Client: My target is a CAP domain-containing protein from Bdellovibrionota, possibly just one domain of it. The binder is a nanobody, numbered sequentially along its chain.

Target: MKTTTLLLTTLLLVTACNKNPGEDSSSSDQTVVDETTAGSSSGSTGTTTGGTTGGSTTGTTTGGTTTPTQTWTEEFMDLINDHRQSLGLRALIHDPGMEKIAQTHSQNMANGTVAFGHTGFSSRCSQARAVLGGGNLCAENVAYGQKTPQAAFNAWMNSSGHRANIEQSRVTHTGFGYAKSASGTYYWTQIFLEL

Starting binder: QVQLQESGGGLVEAGGSLRLSCLGSGLISSLRFVGWFRQAPGKEREFVASIPSRYGIINYADSVKGRFTISRDNAKNTVYLQMSSLKPEDTAVYYCAGSDKNRERVWGQGTQVTVSS

Backbone model:
């Protein structure tokens, strides 16, 4: 049996979506496609296919001494903003409306309603601008297969294109979302906007 | 709030080495990260290197990769920047900085590094 490693998780940089056909120098949208299935074989059958489990929180209750458990969104935002501030960049503001846009795209990829990737990116940027009342540069990172926010962040940081989106000095706001497919595969989306 | 103080700057010949220290008045590990930044005369302050206090990756500016090393010693409450193969272009005031739990930036006062050609 061949062991498939996650070493080949490849996140690709794509250019930011342009509101006008290819000619708008004031707008730059970036999109990224990630390749890898982190699947493992399952010997179990009888599982309902269409089940979607979004919004997984790792905040397991343990008896005794507690440190408050972060949500996955809080954990991811700490990773992003610790990184950005460590480079001298502004911390991004997490916007609940942009989170919903990102979560919906992750859900659609997880359900198979859209293929993994950036289809509909222009529409998501328009939605983000509508939520925030404006905005210029818009970018997007996607991934699938990673099982935690830290793994998704690490995968994006190991890809020059995805990393460039995370390190983009112009962006001011972000939304992070994820969804789990019926087969147990997580899909991850982060949208960035310059407001 | 933790205060940061740099030391170890000075004059050094091109090709030489220098180690900067960033000492905290409180636990430096309570900052989310510690980074080094530099500002040459007439230029904007620029990133040099950073080290997270918990999880994350060490980062270097492209201009210093392979020449500079950031490290931490929690027992001495200090973050170091080991600089080697120094070039005249490395001449600047070097600042230590971090971010507290509320994401408020904390800056040191700076230490001058001068690399003679």
């Amino acid at each position: 049996m061949k062991t498939t490693t996650l070493l080949l998780t490849t996140l690709l940089l794509v250019t930011a979506c342009n509101k006008n056909p290819g000619e708008d120098s004031s707008s730059s949208d970036q999109t990224v496609v990630d390749e890898t299935t982190a699947g493992s074989s399952s010997g179990s059958t009888g599982t309902t296919t269409g089940g979607t489990t979004g919004g997984s929180t790792t905040g397991t209750t343990t008896g005794g001494t507690t440190t408050p458990t972060q949500t996955w969104t809080e954990e991811f935002m700490d990773l992003i903003n610790d990184h950005r501030q460590s480079l001298g960049l502004r911390a991004l503001i997490h916007d609940p409306g942009m989170e919903k846009i990102a979560q919906t795209h992750s859900q659609n990829m997880a359900n198979g309603t859209v293929a993994f990737g950036h289809t509909g990116f222009s529409s998501r940027c328009s939605q983000a601008r509508a939520v925030l009342g404006g905005g210029n540069l818009c970018a997007e990172n996607v991934a699938y297969g990673q099982k935690t926010p830290q793994a998704a962040f690490n995968a994006w940081m190991n890809s020059s294109g995805h990393r460039a989106n995370i390190e983009q000095s112009r962006v001011t706001h972000t939304g992070f979302g994820y969804a789990k497919s019926a087969s147990g595969t997580y899909y991850w989306t982060q949208i960035f906007l310059e407001l | 709030q933790v205060q940061l103080q740099e030391s170890g700057g000075g004059l050094v010949e091109a090709g030489g080495s220098l180690r900067l220290s960033c000492l905290g008045s409180g636990l430096i590990s309570s900052l989310r990260f510690v980074g080094w930044f530099r500002q040459a005369p007439g230029k904007e302050r620029e990133f040099v290197a950073s080290i997270p206090s918990r999880y994350g990756i060490i980062n270097y500016a492209d201009s210093v990769k392979g020449r500079f090393t950031i490290s931490r010693d929690n027992a001495k409450n200090t973050v170091y920047l080991q600089m080697s193969s120094l070039k005249p272009e490395d001449t600047a005031v070097y600042y230590c900085a971090g971010s507290d739990k509320n994401r408020e930036r904390v800056w040191g006062q700076g230490t001058q590094v001068t690399v003679s050609s």

What is the site like?

Consultant: It centres on a target helix carrying acidic D78 and D82, polar Q85 and S86, and hydrophobic L87, followed by a loop at G88 and L89. The binder's R32 and R103 pair with the aspartates, while its F33, F37 and F47 cover the helix end. Every structure and binding effect here is computed, not measured. Each candidate is compared with the parent, the best design so far.

Client: Summarise the binding consequence of N59→W in CDR2.

Consultant: Predicted binding is greatly reduced. The asparagine rests on the target's L87 and hydrogen-bonds to its R163. With tryptophan, no reliable pose emerges, perhaps because the ring is too bulky there.

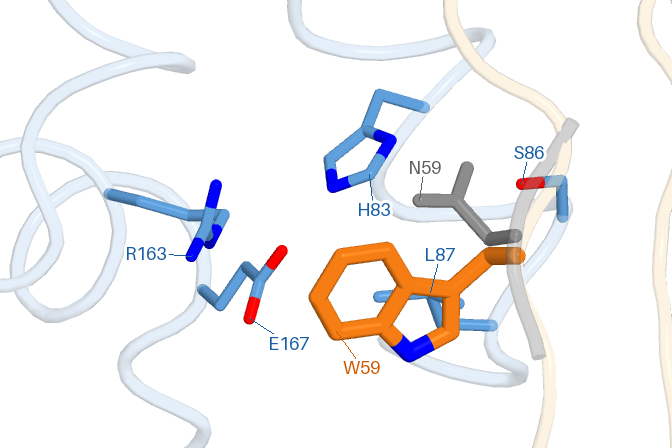
N59→W near target L87 and R163, with the old side chain gray, the new one orange and target residues blue. The close-ups each come from a single predicted structure, whose polar contacts are dashed; the description keeps to bonds found in a majority of the models.

Client: Does Y55→L in CDR2, with R103→T in CDR3, improve recognition?

Consultant: No, predicted recognition worsens sharply, and the binder cannot be placed with confidence. Y55 only grazes the target's Q150, but R103 forms salt bridges with D78 and D82 and hydrogen bonds with N81 and Q85. Short, neutral threonine cannot supply that network, making it the likelier cause, though the changes are not separated.

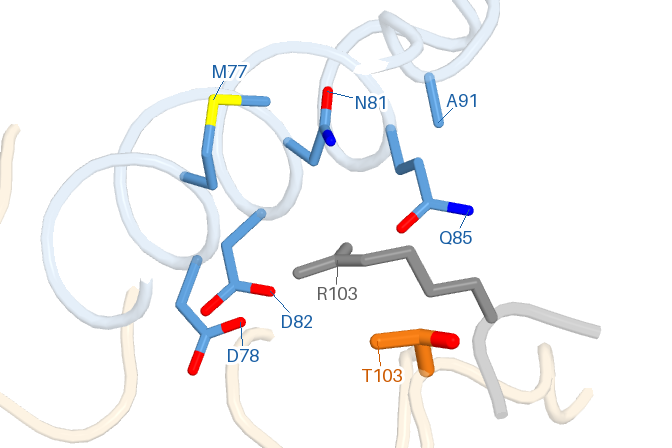
R103→T near target D78, N81, D82 and Q85.

Client: Does I57→F in CDR2 bring stronger binding than the parent's?

Consultant: Yes, much stronger binding is predicted. Isoleucine hardly reaches the target's M157 and R163, whereas phenylalanine lies against F153, N154 and M157. The binder's Y55 also gains contact with L79 and a hydrogen bond to N154. The ring seems to reach a largely hydrophobic patch beside the central helix. This becomes the parent.

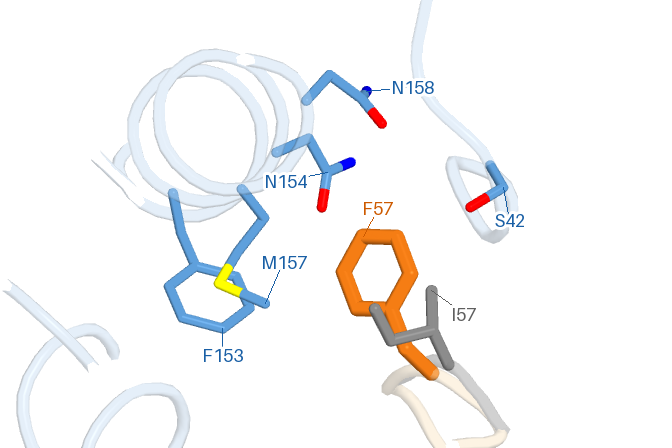
I57→F near target F153, N154 and M157, with the old binder laid onto the new pose.

Client: Does the nanobody bind better with R54→M and F57→L, both in CDR2?

Consultant: No, far worse in the prediction. Position 54 has no lasting contact either way. Leucine gives up the ring's contacts with F153, N154 and M157, and Y55 loses N154. That suggests hydrophobicity alone is insufficient at 57, although methionine may share the blame.

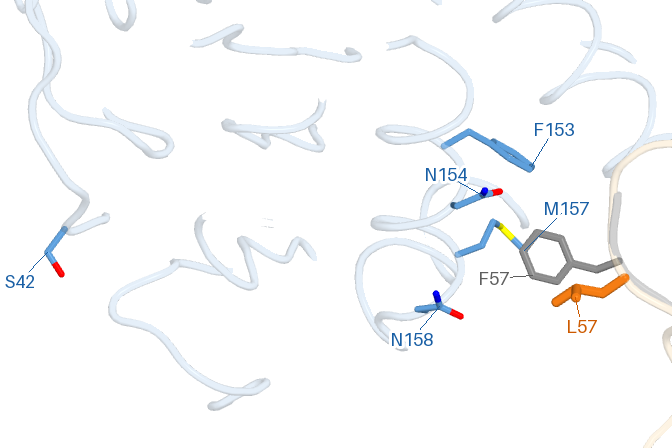
F57→L near target F153, N154 and M157.

Client: Would you expect N59→V to loosen the binder's hold?

Consultant: Yes, the modelled hold loosens. Both side chains sit against the target's L87, so their contacts do not explain the loss, though the pose does shift.

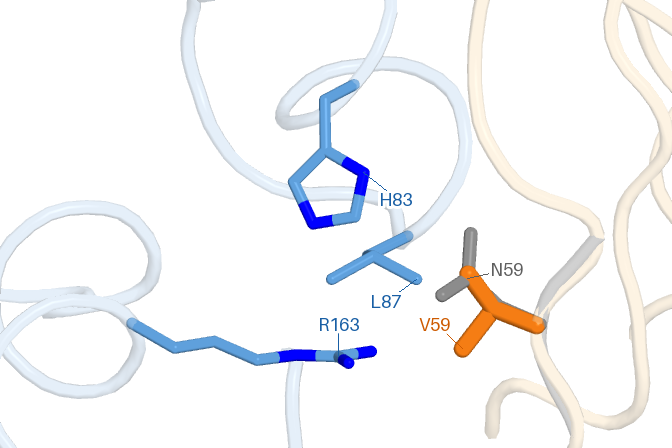
N59→V near target L87 and R163, with the old binder laid onto the new pose.

Client: What do F33→G in CDR1 and S50→P in CDR2 do to binding?

Consultant: They are predicted to weaken it greatly. Glycine removes the ring covering the target's Q85 and S86. Proline touches S86 and L87 but has no hydroxyl to keep serine's hydrogen bond to S86. The binder's Y55 also loses L79 and its bond to N154, and F57 leaves F153. Either change could be responsible.

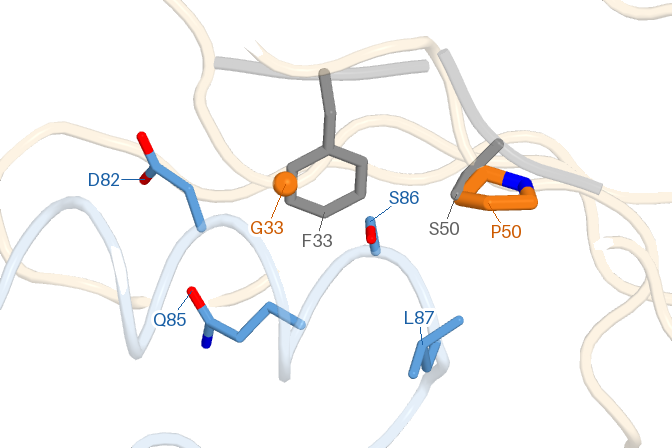
F33→G and S50→P near target D82, Q85, S86 and L87.

Client: Summarise the effect of P52→V in CDR2 with R105→Y in CDR3.

Consultant: Enhanced binding is predicted. Proline makes no stable contact, while valine rests on the target's D82. R105 only skims the helix end, whereas tyrosine lies on Q85 and hydrogen-bonds to the backbone of Q85 and L89. The binder's R54 gains a bond to Q70, though Y55 and F57 let go of N154. Both new residues plausibly help, and both enter the parent.

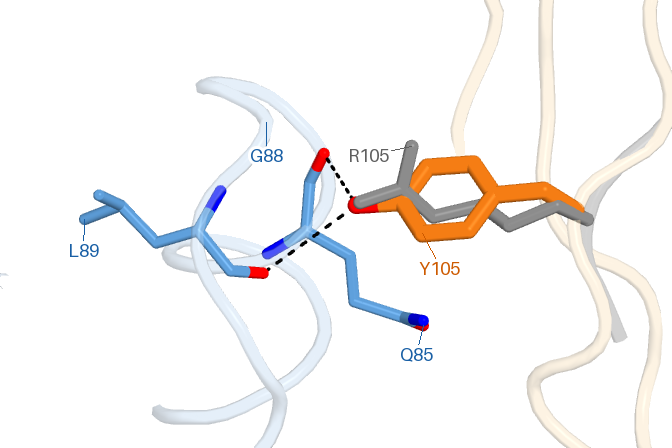
R105→Y near target Q85, G88 and L89.

Client: Do S50→G and R54→F confer improved recognition?

Consultant: No, computed recognition is much worse. Serine hydrogen-bonds to both the side chain and backbone of the target's S86, and glycine loses that contact altogether. R54 bonds to Q70 and lies along D78 and L79, while phenylalanine merely brushes Q150. Two polar attachments vanish together, so their shares are unclear.

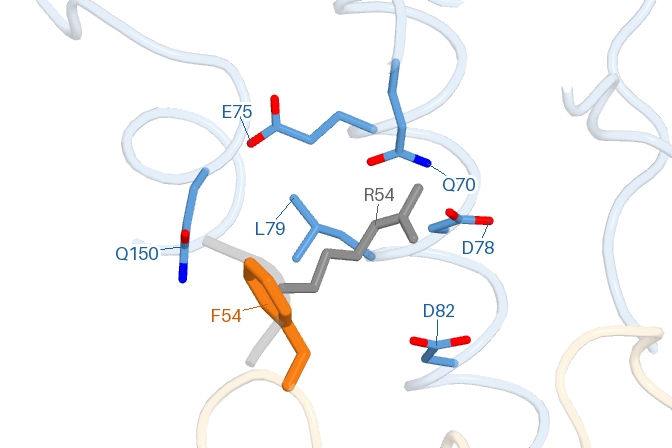
R54→F near target Q70, D78, L79 and Q150.

Client: Does F33→I bring about stronger binding?

Consultant: No, predicted binding weakens greatly. Isoleucine still meets the target's Q85 and S86 and adds D82, but the pose moves. Despite some new contacts, the binder's F37 leaves L87, S50 loses a hydrogen bond to S86, and R54 loses its bond to Q70. The flat ring may seat the binder in a way a branched chain cannot.

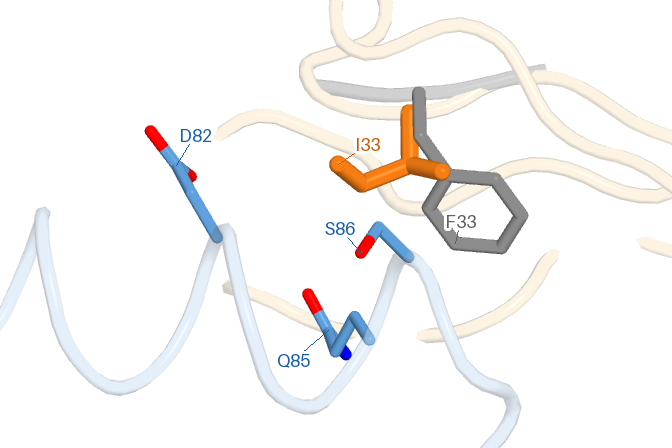
F33→I near target D82, Q85 and S86, with the old binder laid onto the new pose.

Client: Is binding better with F33→S and N59→Q?

Consultant: No, it is predicted to be worse. Serine keeps the target's S86 but loses Q85, which the binder's S99 now leans on. Glutamine touches L87 just as asparagine does. The missing ring is a plausible cause, but glutamine's part is not isolated.

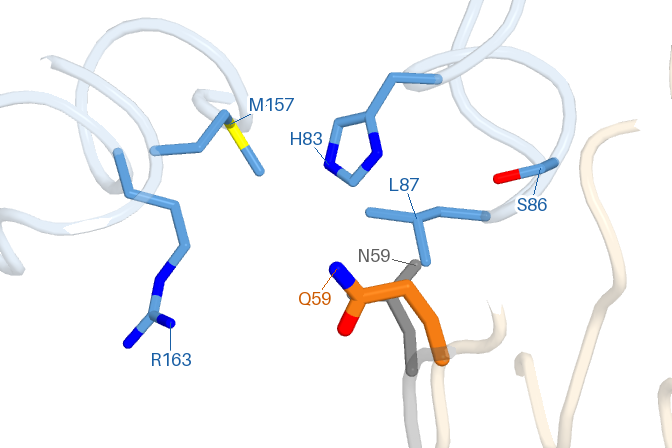
N59→Q near target S86, L87 and R163.

Client: Would V52→F with Y55→D loosen the hold?

Consultant: Yes, considerably, in the model. Phenylalanine adds the target's S86 to valine's contact with D82, but aspartate abandons tyrosine's contacts with L79 and Q150. The binder also loses hydrogen bonds from S50 to S86 and R54 to Q70, and N59's contact with L87. The ring may crowd the helix, or the negative charge may suit this acidic surface poorly.

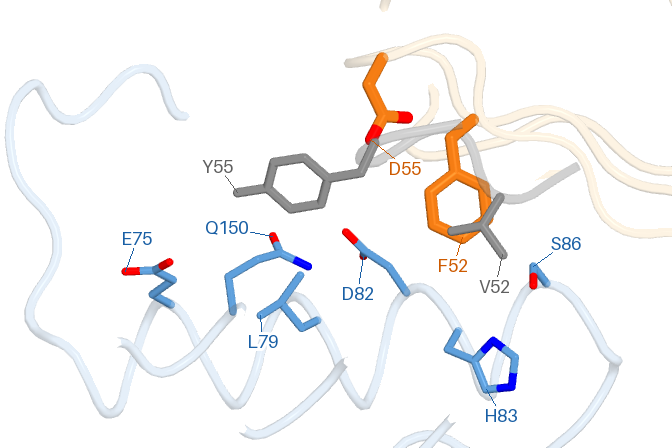
V52→F and Y55→D near target L79, D82, S86 and Q150.

Client: What does S50→F do, together with S99→Q in CDR3?

Consultant: The pair greatly weakens predicted binding and leaves no trustworthy pose. The parent's serines hydrogen-bond to the target, S50 to S86 and S99 to Q85. Both replacements are larger and may not fit so close to the helix, and phenylalanine also lacks the hydroxyl.

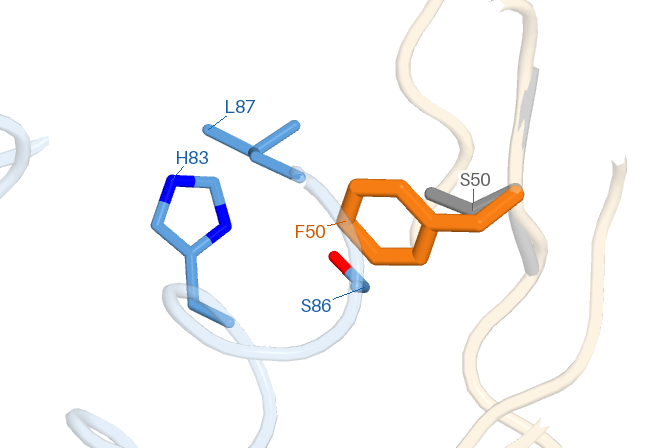
S50→F near target H83, S86 and L87, with the variant laid onto the earlier design's pose.

Client: Summarise the consequence of V52→I with Y55→N.

Consultant: Predicted binding is essentially unaltered. Isoleucine keeps the target's D82 and adds H83 and S86, while asparagine largely withdraws from tyrosine's contacts with L79 and Q150. A gain may offset a loss, or neither may matter much. The parent stays.

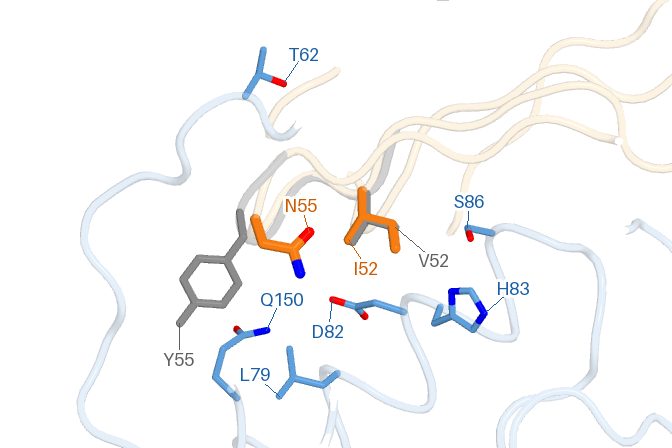
V52→I and Y55→N near target L79, D82, H83, S86 and Q150, with the old binder laid onto the new pose.

Client: Does R54→K improve recognition?

Consultant: No, computed recognition is about the same, so arginine stays. Lysine only grazes the target's Q70, giving up the hydrogen bond there and the contacts with D78 and L79. Those interactions therefore seem dispensable, at least while a positive charge remains near the acidic helix.

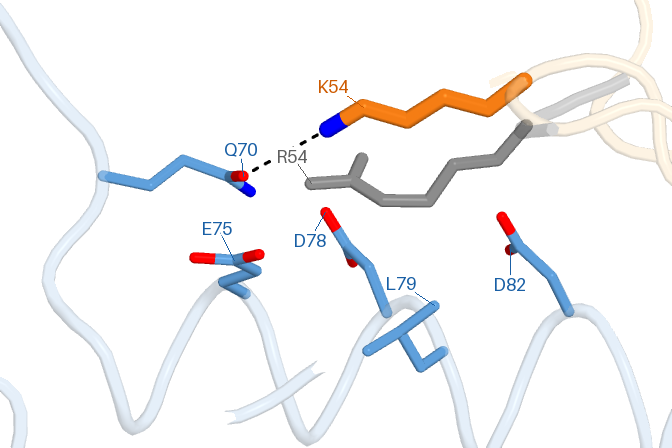
R54→K near target Q70, D78 and L79.

Client: Do N59→D and R103→Y give stronger binding?

Consultant: No, predicted binding weakens. Aspartate keeps the target's L87 and adds a salt bridge to R163. Tyrosine retains contact with N81 and Q85, reaches A91 and hydrogen-bonds to D78, but forfeits arginine's salt bridges to D78 and D82. Losing that charge pairing may outweigh the new one, though aspartate could carry its own cost.

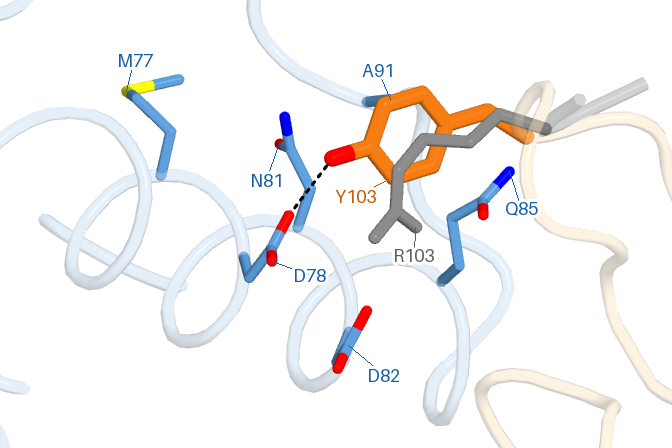
R103→Y near target D78, N81, D82, Q85 and A91.

Client: Does the nanobody bind better with Y55→N and S99→T?

Consultant: Yes, the prediction is better. Asparagine only brushes the target's L79, Q150 and F153, where tyrosine rests on the first two. Threonine, with its extra methyl, sits against Q85 in place of serine's hydrogen bond. The binder's R54 gains a salt bridge to D82 and F57 settles on M157, while Y105 loses its bond to L89. Y55→N gives no gain alongside V52→I, which hints at threonine without isolating it. Both changes enter the parent.

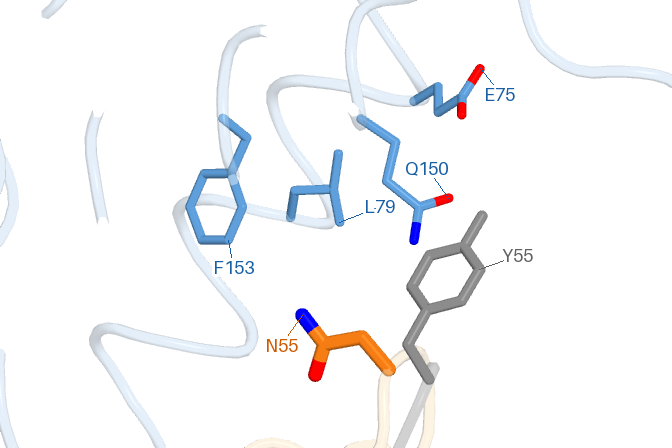
Y55→N near target L79, Q150 and F153.

Client: Would you expect V52→T with Y105→R to loosen the hold?

Consultant: Yes, the expected hold is far looser. Threonine, shaped like valine but polar, scarcely meets the target's D82. Arginine loses tyrosine's close fit on Q85 and its hydrogen bond to that backbone. The binder's R54 also loses its D82 salt bridge, and R103 a backbone bond to Q85. Extra positive charge does not appear to help everywhere on this site.

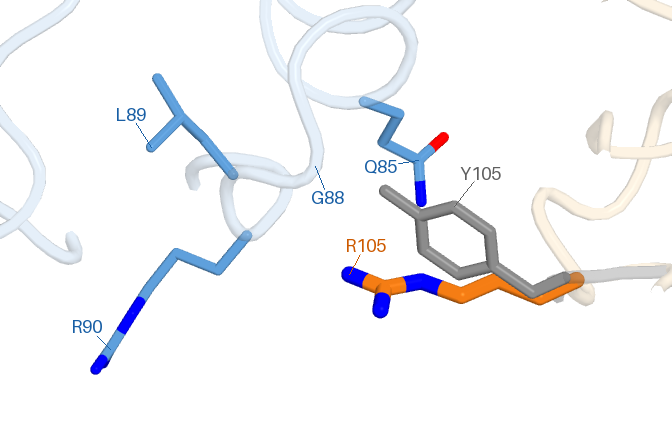
Y105→R near target Q85, G88 and L89, with the old binder laid onto the new pose.

Client: What do N59→L and T99→Y do to binding?

Consultant: They weaken predicted binding greatly, with no dependable pose. N59 touches the target's L87 and, in this parent, hydrogen-bonds to R163, which a leucine side chain cannot do. Tyrosine may be too large for threonine's place against Q85. Either could explain the result.

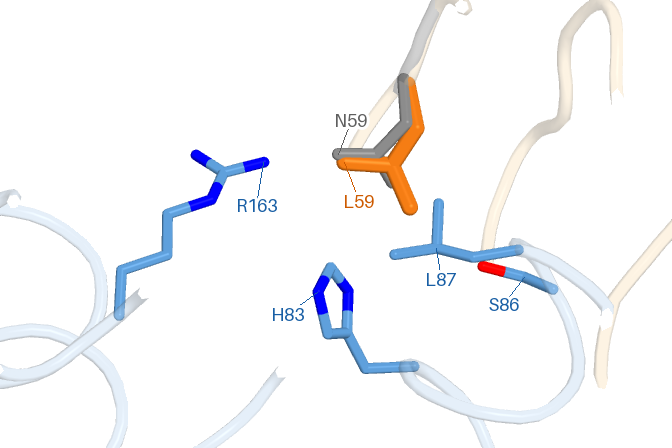
N59→L near target L87 and R163, with the variant laid onto the earlier design's pose.

Client: Which design comes out best overall?

Consultant: The one carrying P52→V, Y55→N, I57→F, S99→T and R105→Y. It is predicted to bind far better than the start, with a confidently modelled interface.

Its sequence: QVQLQESGGGLVEAGGSLRLSCLGSGLISSLRFVGWFRQAPGKEREFVASIVSRNGFINYADSVKGRFTISRDNAKNTVYLQMSSLKPEDTAVYYCAGTDKNREYVWGQGTQVTVSS

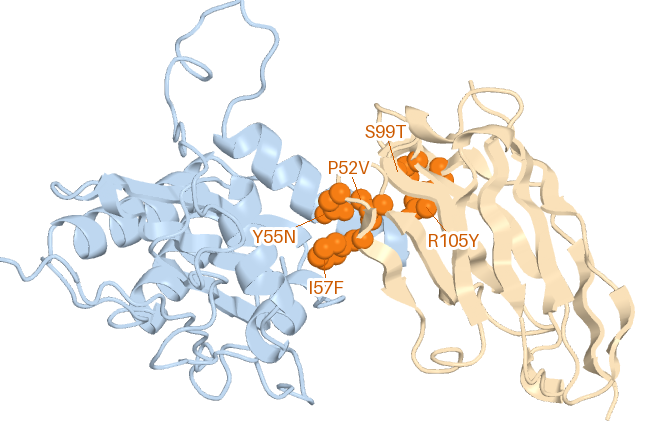
The whole final complex, with the target pale blue, the binder pale orange and side chains that differ from the start as orange spheres.

Client: So what does this target want from a binder?

Consultant: The predictions favor positive charge facing the target's D78 and D82, from the binder's R32, R103 and R54, with lysine tolerated at 54. Around the target's Q85, S86 and L87, they favor aromatic rings at binder positions 33 and 105, alongside the untested F37 and F47, and small hydroxyl residues at 50 and 99. Phenylalanine at 57, reaching the target's M157, is the clearest single gain. Valine or isoleucine suits 52, asparagine is preferred at 59, and 55 can do without its ring.

They argue against replacing F33 or N59, where even single changes lower predicted binding. Less certainly, because these changes come in pairs, they disfavor removing the charge at 103, losing the hydroxyl at 50, putting an acid at 55, or adding bulk at 50, 52 or 99.